Target, a bacterial flavin reductase: MDRSALRSITYGLYVITVKAGSHQNGQIANTVFQVSSEPPIIAVGINRQNYSYGLIRESKNFVISVLSKEAPLSLVGLFGFKSGRDVDKLGQVKYEVTSKGIPYLIENSLAYFELEVLKEIEVSTHNIFIGRLTDAVVLKKGEPMTYAYYHQLKNGTTPKTAPTFVKEMEV

Starting binder, a nanobody: QVQLQESGGGLVQPGGSLRLSCAASGDTISGYNLGWYRQSPGKQRELVATINSGGWGAHVYSVKGRFTISRENAKNAWYLQMNSLKPEDTGVYYCHADRIGRPDSWGQGTQVTVSS

Predicted complex (target, then binder):
């Protein structure tokens, strides 16, 4: 088995944000895809050790922000390499909130999707959250950040939250 | 634990203005995320506005353009300026402060009533 073949899978790069009661967080995710168009259903893989996992399960709602290709590496590092248990990630960025009070990024973001959890599927270390699209907003035109482009820009450092092979988790 | 006290609520006509204040004691607010929530009878407490430790204010859509959250770290206080008030803004308004590693803190609430 040649595990390097897994690098041929293509991904976008996104920030997942969530609010449960008064607590909120954001995290990087690359495992986002649209499952169906009618109704619009989006899936996302979240490591069960991530702070956002418990918040999503509690609130049953979350937001996906589509990062611009121009997003700085520091933004990706903030949401990808730090734990929301230890760092107030949303204290360092500009965001607005949905009608449900869920934060969404307004800088370095092309669009956001608001989602209601329909079900979740436990798979190894991760859950796949299956979400129904409840709102979608275009914020600006631009090129989306891809996982491949991020790696080219950064010269190869993979975010710790990637579901493919890195198992170390921010708690 | 930070202790919170709201002030500035009251009765006002539609289209009027109020300024809510939250005074904090027992800790400095500079590292806190601060907020205002409201609760109508029989409903759950809902977010109105939040202002992060970096000073960025976020508002729910229903109050955007009418309400403005602000903070004065030097006075250990934050505010909600409420303009163009509507009857649906009626409720008990609570200030809230949260910081990693500390229990959440809530004020006791102040009544805002908007009636013609």
């Amino acid at each position: 088995m040649d595990r390097s073949a897994l690098r041929s899978i293509t991904y976008g790069l996104y920030v997942i944000t969530v609010k449960a009661g008064s607590h909120q967080n954001g995290q990087i995710a690359n495992t986002v895809f649209q499952v169906s168009s009618e109704p619009p259903i989006i899936a996302v893989g979240i490591n069960r050790q991530n702070y956002s996992y418990g918040l999503i399960r509690e609130s049953k709602n979350f937001v996906i922000s589509v990062l611009s290709k121009e997003a700085p590496l520091s933004l990706v590092g903030l949401f990808g390499f730090k734990s929301g248990r230890d760092v107030d990630k949303l204290g360092q960025v500009k965001y607005e909130v949905t009608s449900k009070g869920i934060p969404y990024l307004i800088e370095n973001s092309l669009a956001y999707f608001e989602l209601e959890v329909l079900k979740e599927i436990e798979v190894s270390t991760h859950n796949i959250f299956i979400g129904r699209l409840t709102d979608a907003v275009v914020l600006k035109k631009g090129e989306p950040m891809t996982y491949a482009y991020y790696h080219q820009l950064k010269n190869g450092t993979t975010p710790k939250t990637a579901p493919t092979f890195v198992k170390e988790m921010e708690v | 634990q930070v202790q919170l006290q709201e002030s500035g609520g009251g009765l006002v006509q539609p289209g009027g203005s109020l300024r809510l204040s939250c005074a904090a004691s027992g800790d400095t607010i500079s590292g806190y995320n601060l907020g205002w929530y409201r609760q109508s009878p029989g409903k759950q407490r809902e977010l109105v506005a939040t202002i992060n430790s970096g000073g960025w204010g976020a508002h729910v859509y229903s109050v955007k353009g009418r309400f403005t959250i602000s903070r004065e770290n030097a006075k250990n206080a934050w505010y909600l300026q409420m303009n163009s008030l509507k009857p649906e803004d009626t409720g008990v308004y609570y200030c809230h402060a949260d910081r990693i590693g500390r229990p959440d803190s809530w004020g006791q609430g102040t009544q805002v009533t908007v009636s013609s």

The site centres on target residues G84 to G101, with K19 and S22 alongside. The binder's CDR2 lies against the target's L90 to E96 stretch, while CDR3 meets its R85 to D88 loop and S22. Numbering is sequential along each chain rather than following an antibody scheme, and all mutations are in the binder. Every structure and binding effect here is predicted, not measured.

## Trial 1: S53E

True or false: S53E would boost the binder's predicted affinity.

Result: False; predicted affinity falls sharply. In CDR2, S53 only grazes target D88 and G91, and with glutamate there, no reliable binding pose emerges. A longer, negative side chain may be repelled by target D88. The starting sequence remains the working design.

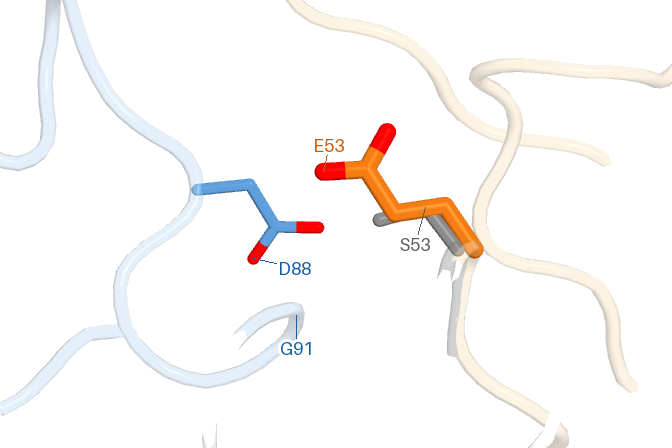
S53E beside target D88 and G91, with the old side chain gray, the new one orange and target residues blue. In every panel, a dashed line is a polar contact in that particular model; the discussion ignores those that don't recur across predictions.

## Trial 2: H59Y/H96Q/I100S

Is H59Y/H96Q/I100S something I'd regret ordering?

Result: Probably; modelled binding gets much worse. In CDR3, I100 rests against target R85 through D88, whereas serine offers just a hydrogen bond to the R85 backbone. H96Q loosens the contact with target S22, and binder position 59 stays marginal. Elsewhere, binder G54 and D104 lose hydrogen bonds to target G91 and H23, and binder V60 leaves target V97. Lost CDR3 packing is a plausible cause, though no mutation is isolated.

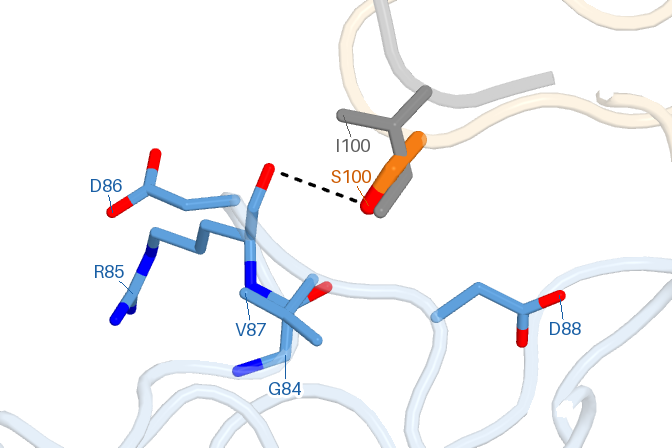
I100S beside the target's G84 to D88 loop.

## Trial 3: T50V/I100S

Does T50V/I100S weaken predicted binding?

Result: Yes, severely. The binder can no longer be placed with confidence. T50V removes a hydroxyl from a CDR2 residue lying against target Y95, and I100S again takes a hydrophobic side chain off the target's R85 to D88 loop. Recurrence makes I100S a suspect without clearing T50V.

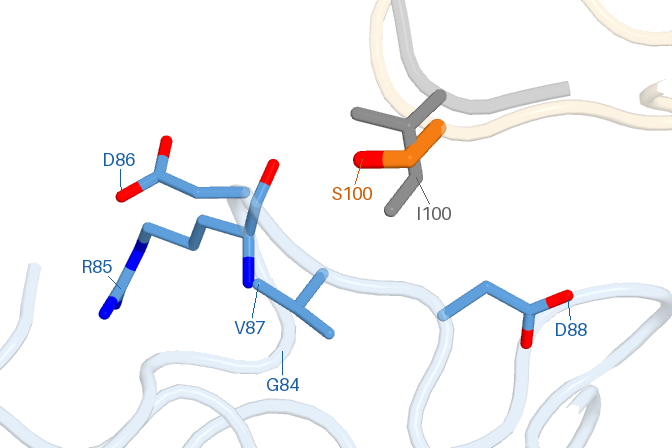
I100S near target G84 to D88, with the variant laid onto the earlier design's pose.

## Trial 4: I100L/G101R

Is complex formation favoured or disfavoured by I100L/G101R?

Result: Favoured, according to the prediction. Leucine keeps isoleucine's contacts with target R85 through D88. Binder G101 has no steady partner, but arginine there forms a salt bridge with target D86. Adding a charge pair while preserving the packing probably explains the gain. Both mutations enter the working design.

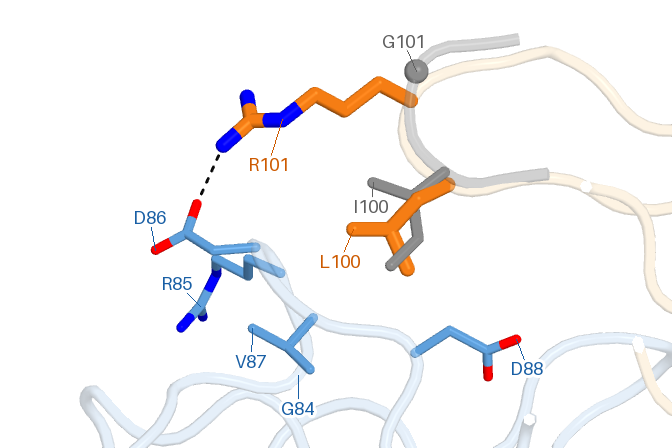
I100L/G101R beside target G84 to D88.

## Trial 5: S53P/G54A/D98S

True or false: S53P/G54A/D98S would raise affinity in the model.

Result: True, computed affinity goes up. In the working design, S53 now hydrogen-bonds to target Q92 and the G91 backbone; proline trades these bonds for packing against G91. Binder A54 keeps glycine's backbone bond to target G91, while binder N52 loses its own. Position 98 in CDR3 stays peripheral.

The contacts alone do not explain the gain, but proline and alanine may stiffen CDR2 in a suitable shape. All three mutations are carried forward.

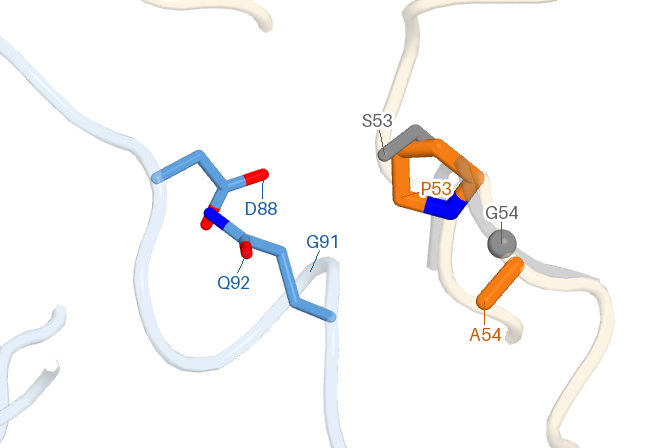
S53P/G54A beside target D88, G91 and Q92.

## Trial 6: N52Q/P53H

Would I regret ordering N52Q/P53H?

Result: Probably; binding is expected to be far weaker, and no dependable pose is found. Binder N52 hydrogen-bonds to the backbone of target L90 and V93, and glutamine's extra carbon could push the amide out of register. Histidine may also be too bulky where binder P53 meets target G91. Either mutation could be responsible.

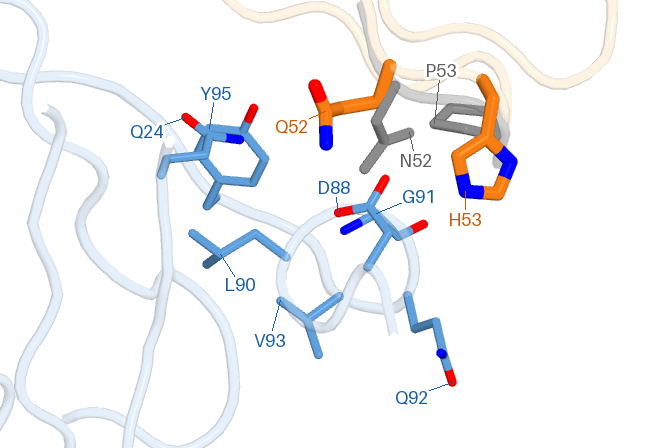
N52Q/P53H with target residues including L90, G91 and V93.

## Trial 7: N52H/L100I/D104K

Does N52H/L100I/D104K weaken binding?

Result: Yes, the predicted loss is large, leaving no trustworthy pose. N52H replaces the amide that bonds to target L90 and V93, and D104K puts a long, positive side chain where aspartate bonds to target S22. L100I restores a residue that already fits the target loop in the starting design, so it seems the least likely cause.

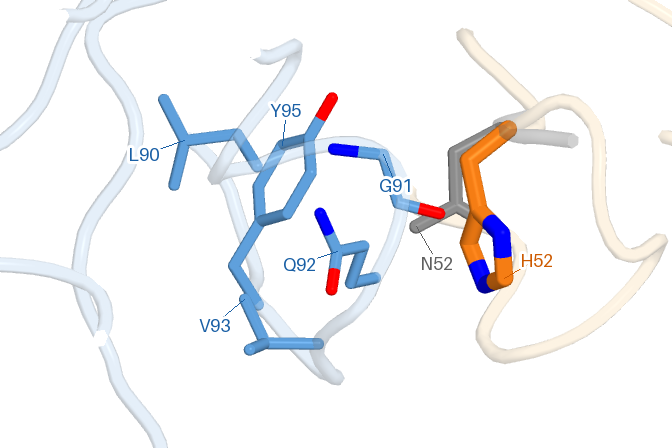
N52H near target L90 to V93 and Y95, with the variant laid onto the earlier design's pose.

## Trial 8: L100E/R101S/D104M

Does L100E/R101S/D104M favour or disfavour the complex?

Result: It is strongly disfavoured in the model, which settles on no convincing arrangement. R101S removes the salt bridge to target D86, while L100E brings negative charge toward target D86 and D88. Together they may turn attraction into repulsion. D104M also replaces a hydrogen-bond partner of target S22, with an unknown share in the loss.

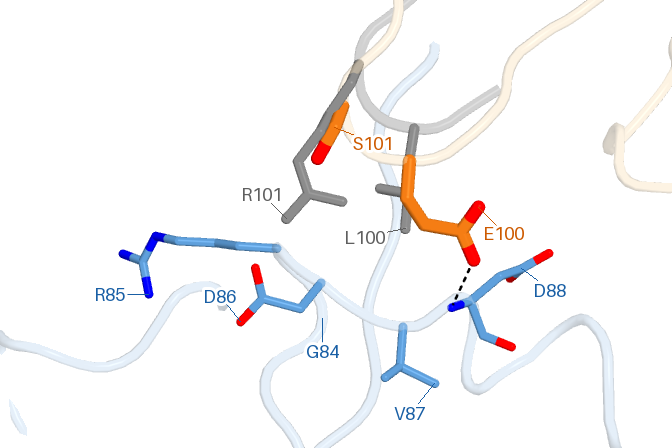
L100E/R101S beside target G84 to D88.

## Trial 9: A54Y/R101L

True or false: A54Y/R101L would boost predicted affinity.

Result: False; predicted affinity goes down. The tyrosine retains the backbone bond to target G91 and adds packing against target Q92 and K94. Leucine, however, gives up the salt bridge to target D86 and merely brushes R85. The added packing apparently cannot make up for the missing charge pair.

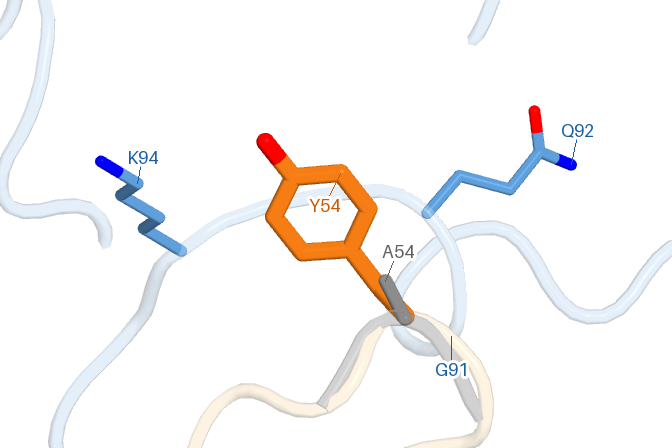
A54Y beside target G91, Q92 and K94.

## Trial 10: A58D

Is A58D an order I'd regret, binding-wise?

Result: Probably; computed binding is much worse. Binder A58 sits against target Y95 and E96, and the aspartate variant has no reliable pose. A carboxylate here would likely be repelled by target E96 and be costly to shield from water.

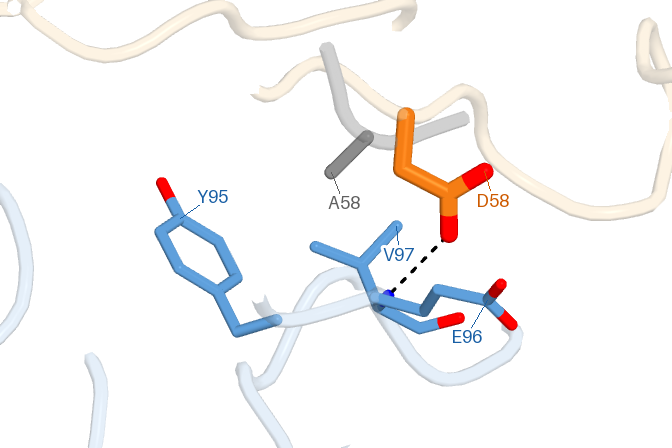
A58D beside target Y95, E96 and V97.

## Trial 11: A54V/L100D/D104N

Does A54V/L100D/D104N weaken modelled binding?

Result: Yes, greatly. Binder V54 loses the backbone bond to target G91, perhaps because valine branches so close to the main chain. Aspartate at 100 gives up leucine's packing against target D86 to D88 and only skims D88. Binder N104 keeps the hydrogen bond to target S22, so the other two mutations look more responsible.

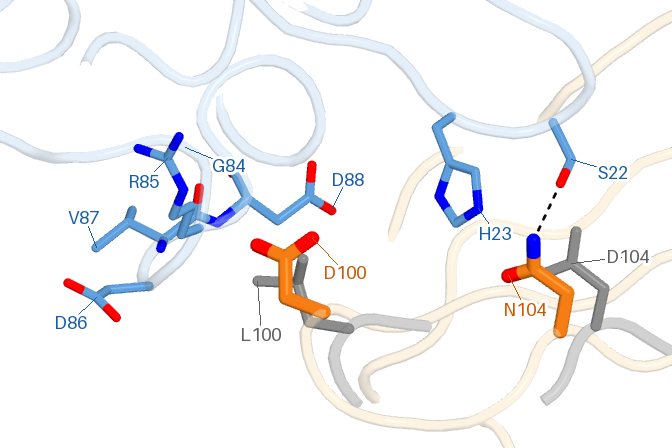
L100D/D104N with target S22, H23 and G84 to D88.

## Trial 12: T50I/G57S/L100F

Is complex formation favoured or disfavoured by T50I/G57S/L100F?

Result: Heavily disfavoured, by prediction. Binder I50 still lies against target Y95, and position 57 remains marginal. Phenylalanine at 100 contacts target R85 and D86 instead of D86 through D88, and binder A54 loses its backbone bond to target G91. The ring may fit less well than leucine, although the two CDR2 mutations could also contribute.

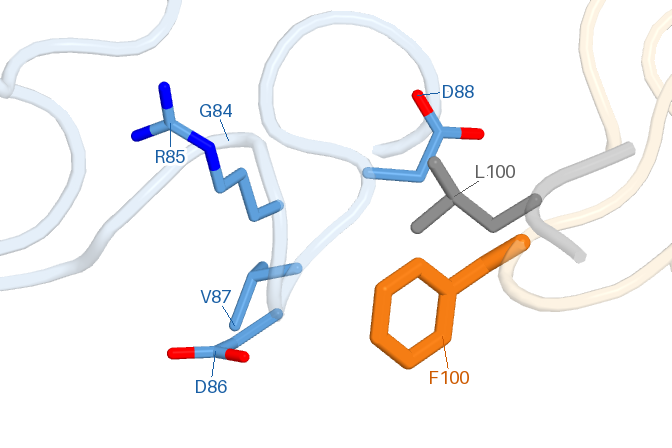
L100F beside target G84 to D88.

## Trial 13: G57S/L100R

True or false: G57S/L100R would increase expected affinity.

Result: False; expected affinity drops steeply. Arginine hydrogen-bonds to the backbone of target Q24 and G84 and still touches D88, but leucine's packing against D86 and V87 disappears. Binder S57 hardly engages the target, while binder W56 gains contact with target V93. The contacts give no clear explanation for so large a loss; partly burying arginine's charge may cost more than its bonds repay.

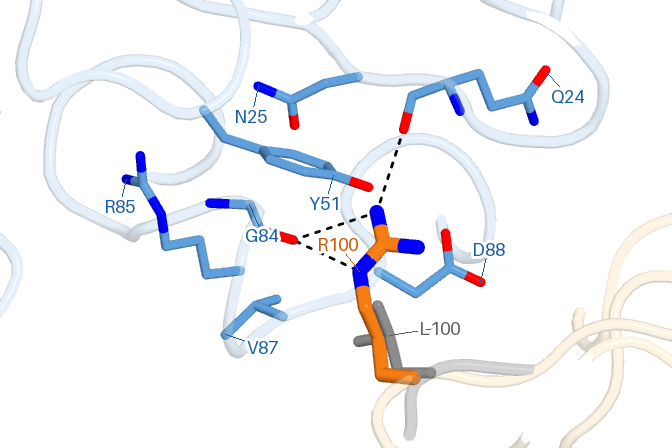
L100R with target residues including Q24, G84, V87 and D88.

## Trial 14: N33W/N52H

Would ordering N33W/N52H be a cause for regret?

Result: Probably; predicted binding is far poorer, with no credible pose. In CDR1, N33 hydrogen-bonds to target D88, while binder N52 holds the backbone of target L90 and V93. Larger rings may fail to reproduce the geometry of these small amides, though their effects cannot be separated.

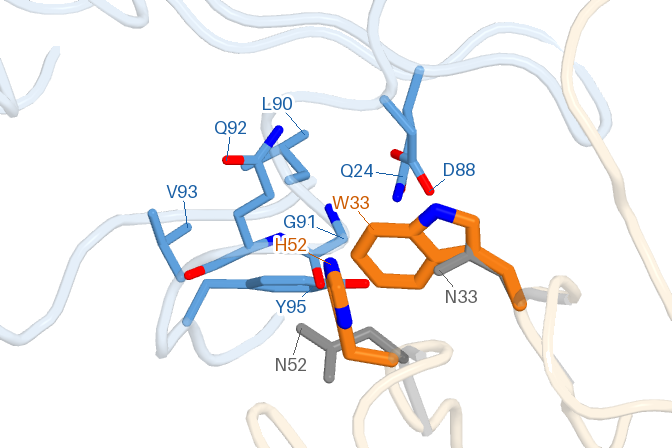
N33W/N52H near target D88, L90 and V93, with the variant laid onto the earlier design's pose.

## Trial 15: D104V

Does D104V weaken binding?

Result: No, it is predicted to strengthen it. Valine packs against target S22 in place of aspartate's hydrogen bond, and binder H96 gains a hydrogen bond to that serine. The benefit may come from adding nonpolar contact while the serine keeps a polar partner. D104V joins the working design.

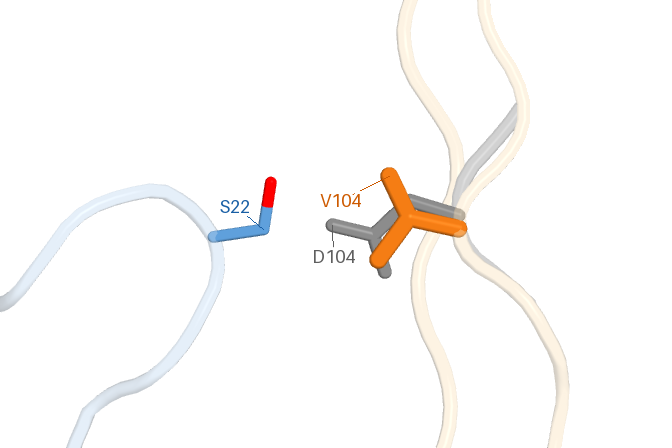
D104V beside target S22.

## The final design

The best design overall carries S53P/G54A/D98S/I100L/G101R/D104V. It has a confidently modelled interface and is predicted to bind far better than the start.

Final sequence: QVQLQESGGGLVQPGGSLRLSCAASGDTISGYNLGWYRQSPGKQRELVATINPAGWGAHVYSVKGRFTISRENAKNAWYLQMNSLKPEDTGVYYCHASRLRRPVSWGQGTQVTVSS

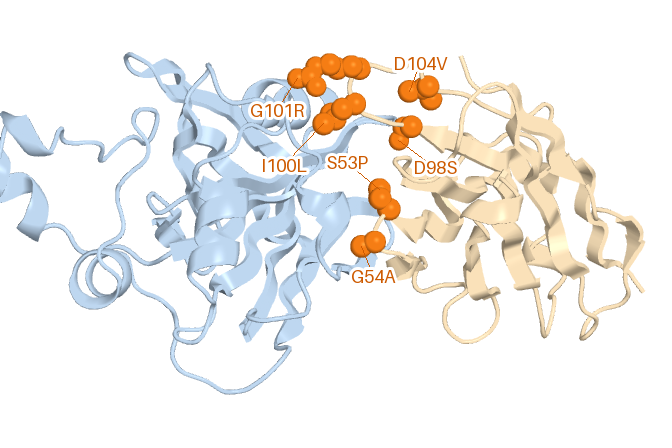
The whole final complex, with the target pale blue, the binder pale orange and side chains that differ from the start as orange spheres.

## What this target wants

In CDR3, the predictions favour a medium-sized aliphatic residue at 100 against target D86 to D88, arginine at 101 to pair with target D86, and valine at 104 with H96 around target S22.

In CDR2, they favour compact residues: N52 bonding to the target backbone, P53 and A54 against target G91, T50 against target Y95, and A58 against target Y95 to V97. Binder N33 adds a hydrogen bond to target D88. Binder Y37, L47, W56 and K64 also meet target K19, V97, K94 and E96, respectively, but are never varied.

The predictions argue most directly against acidic side chains at binder 53 and 58, near the target's own acids. Designs with polar, charged or aromatic residues at 100, larger residues at 33 or 52, or a substitute for R101 also fare poorly, though that evidence comes from combined mutations.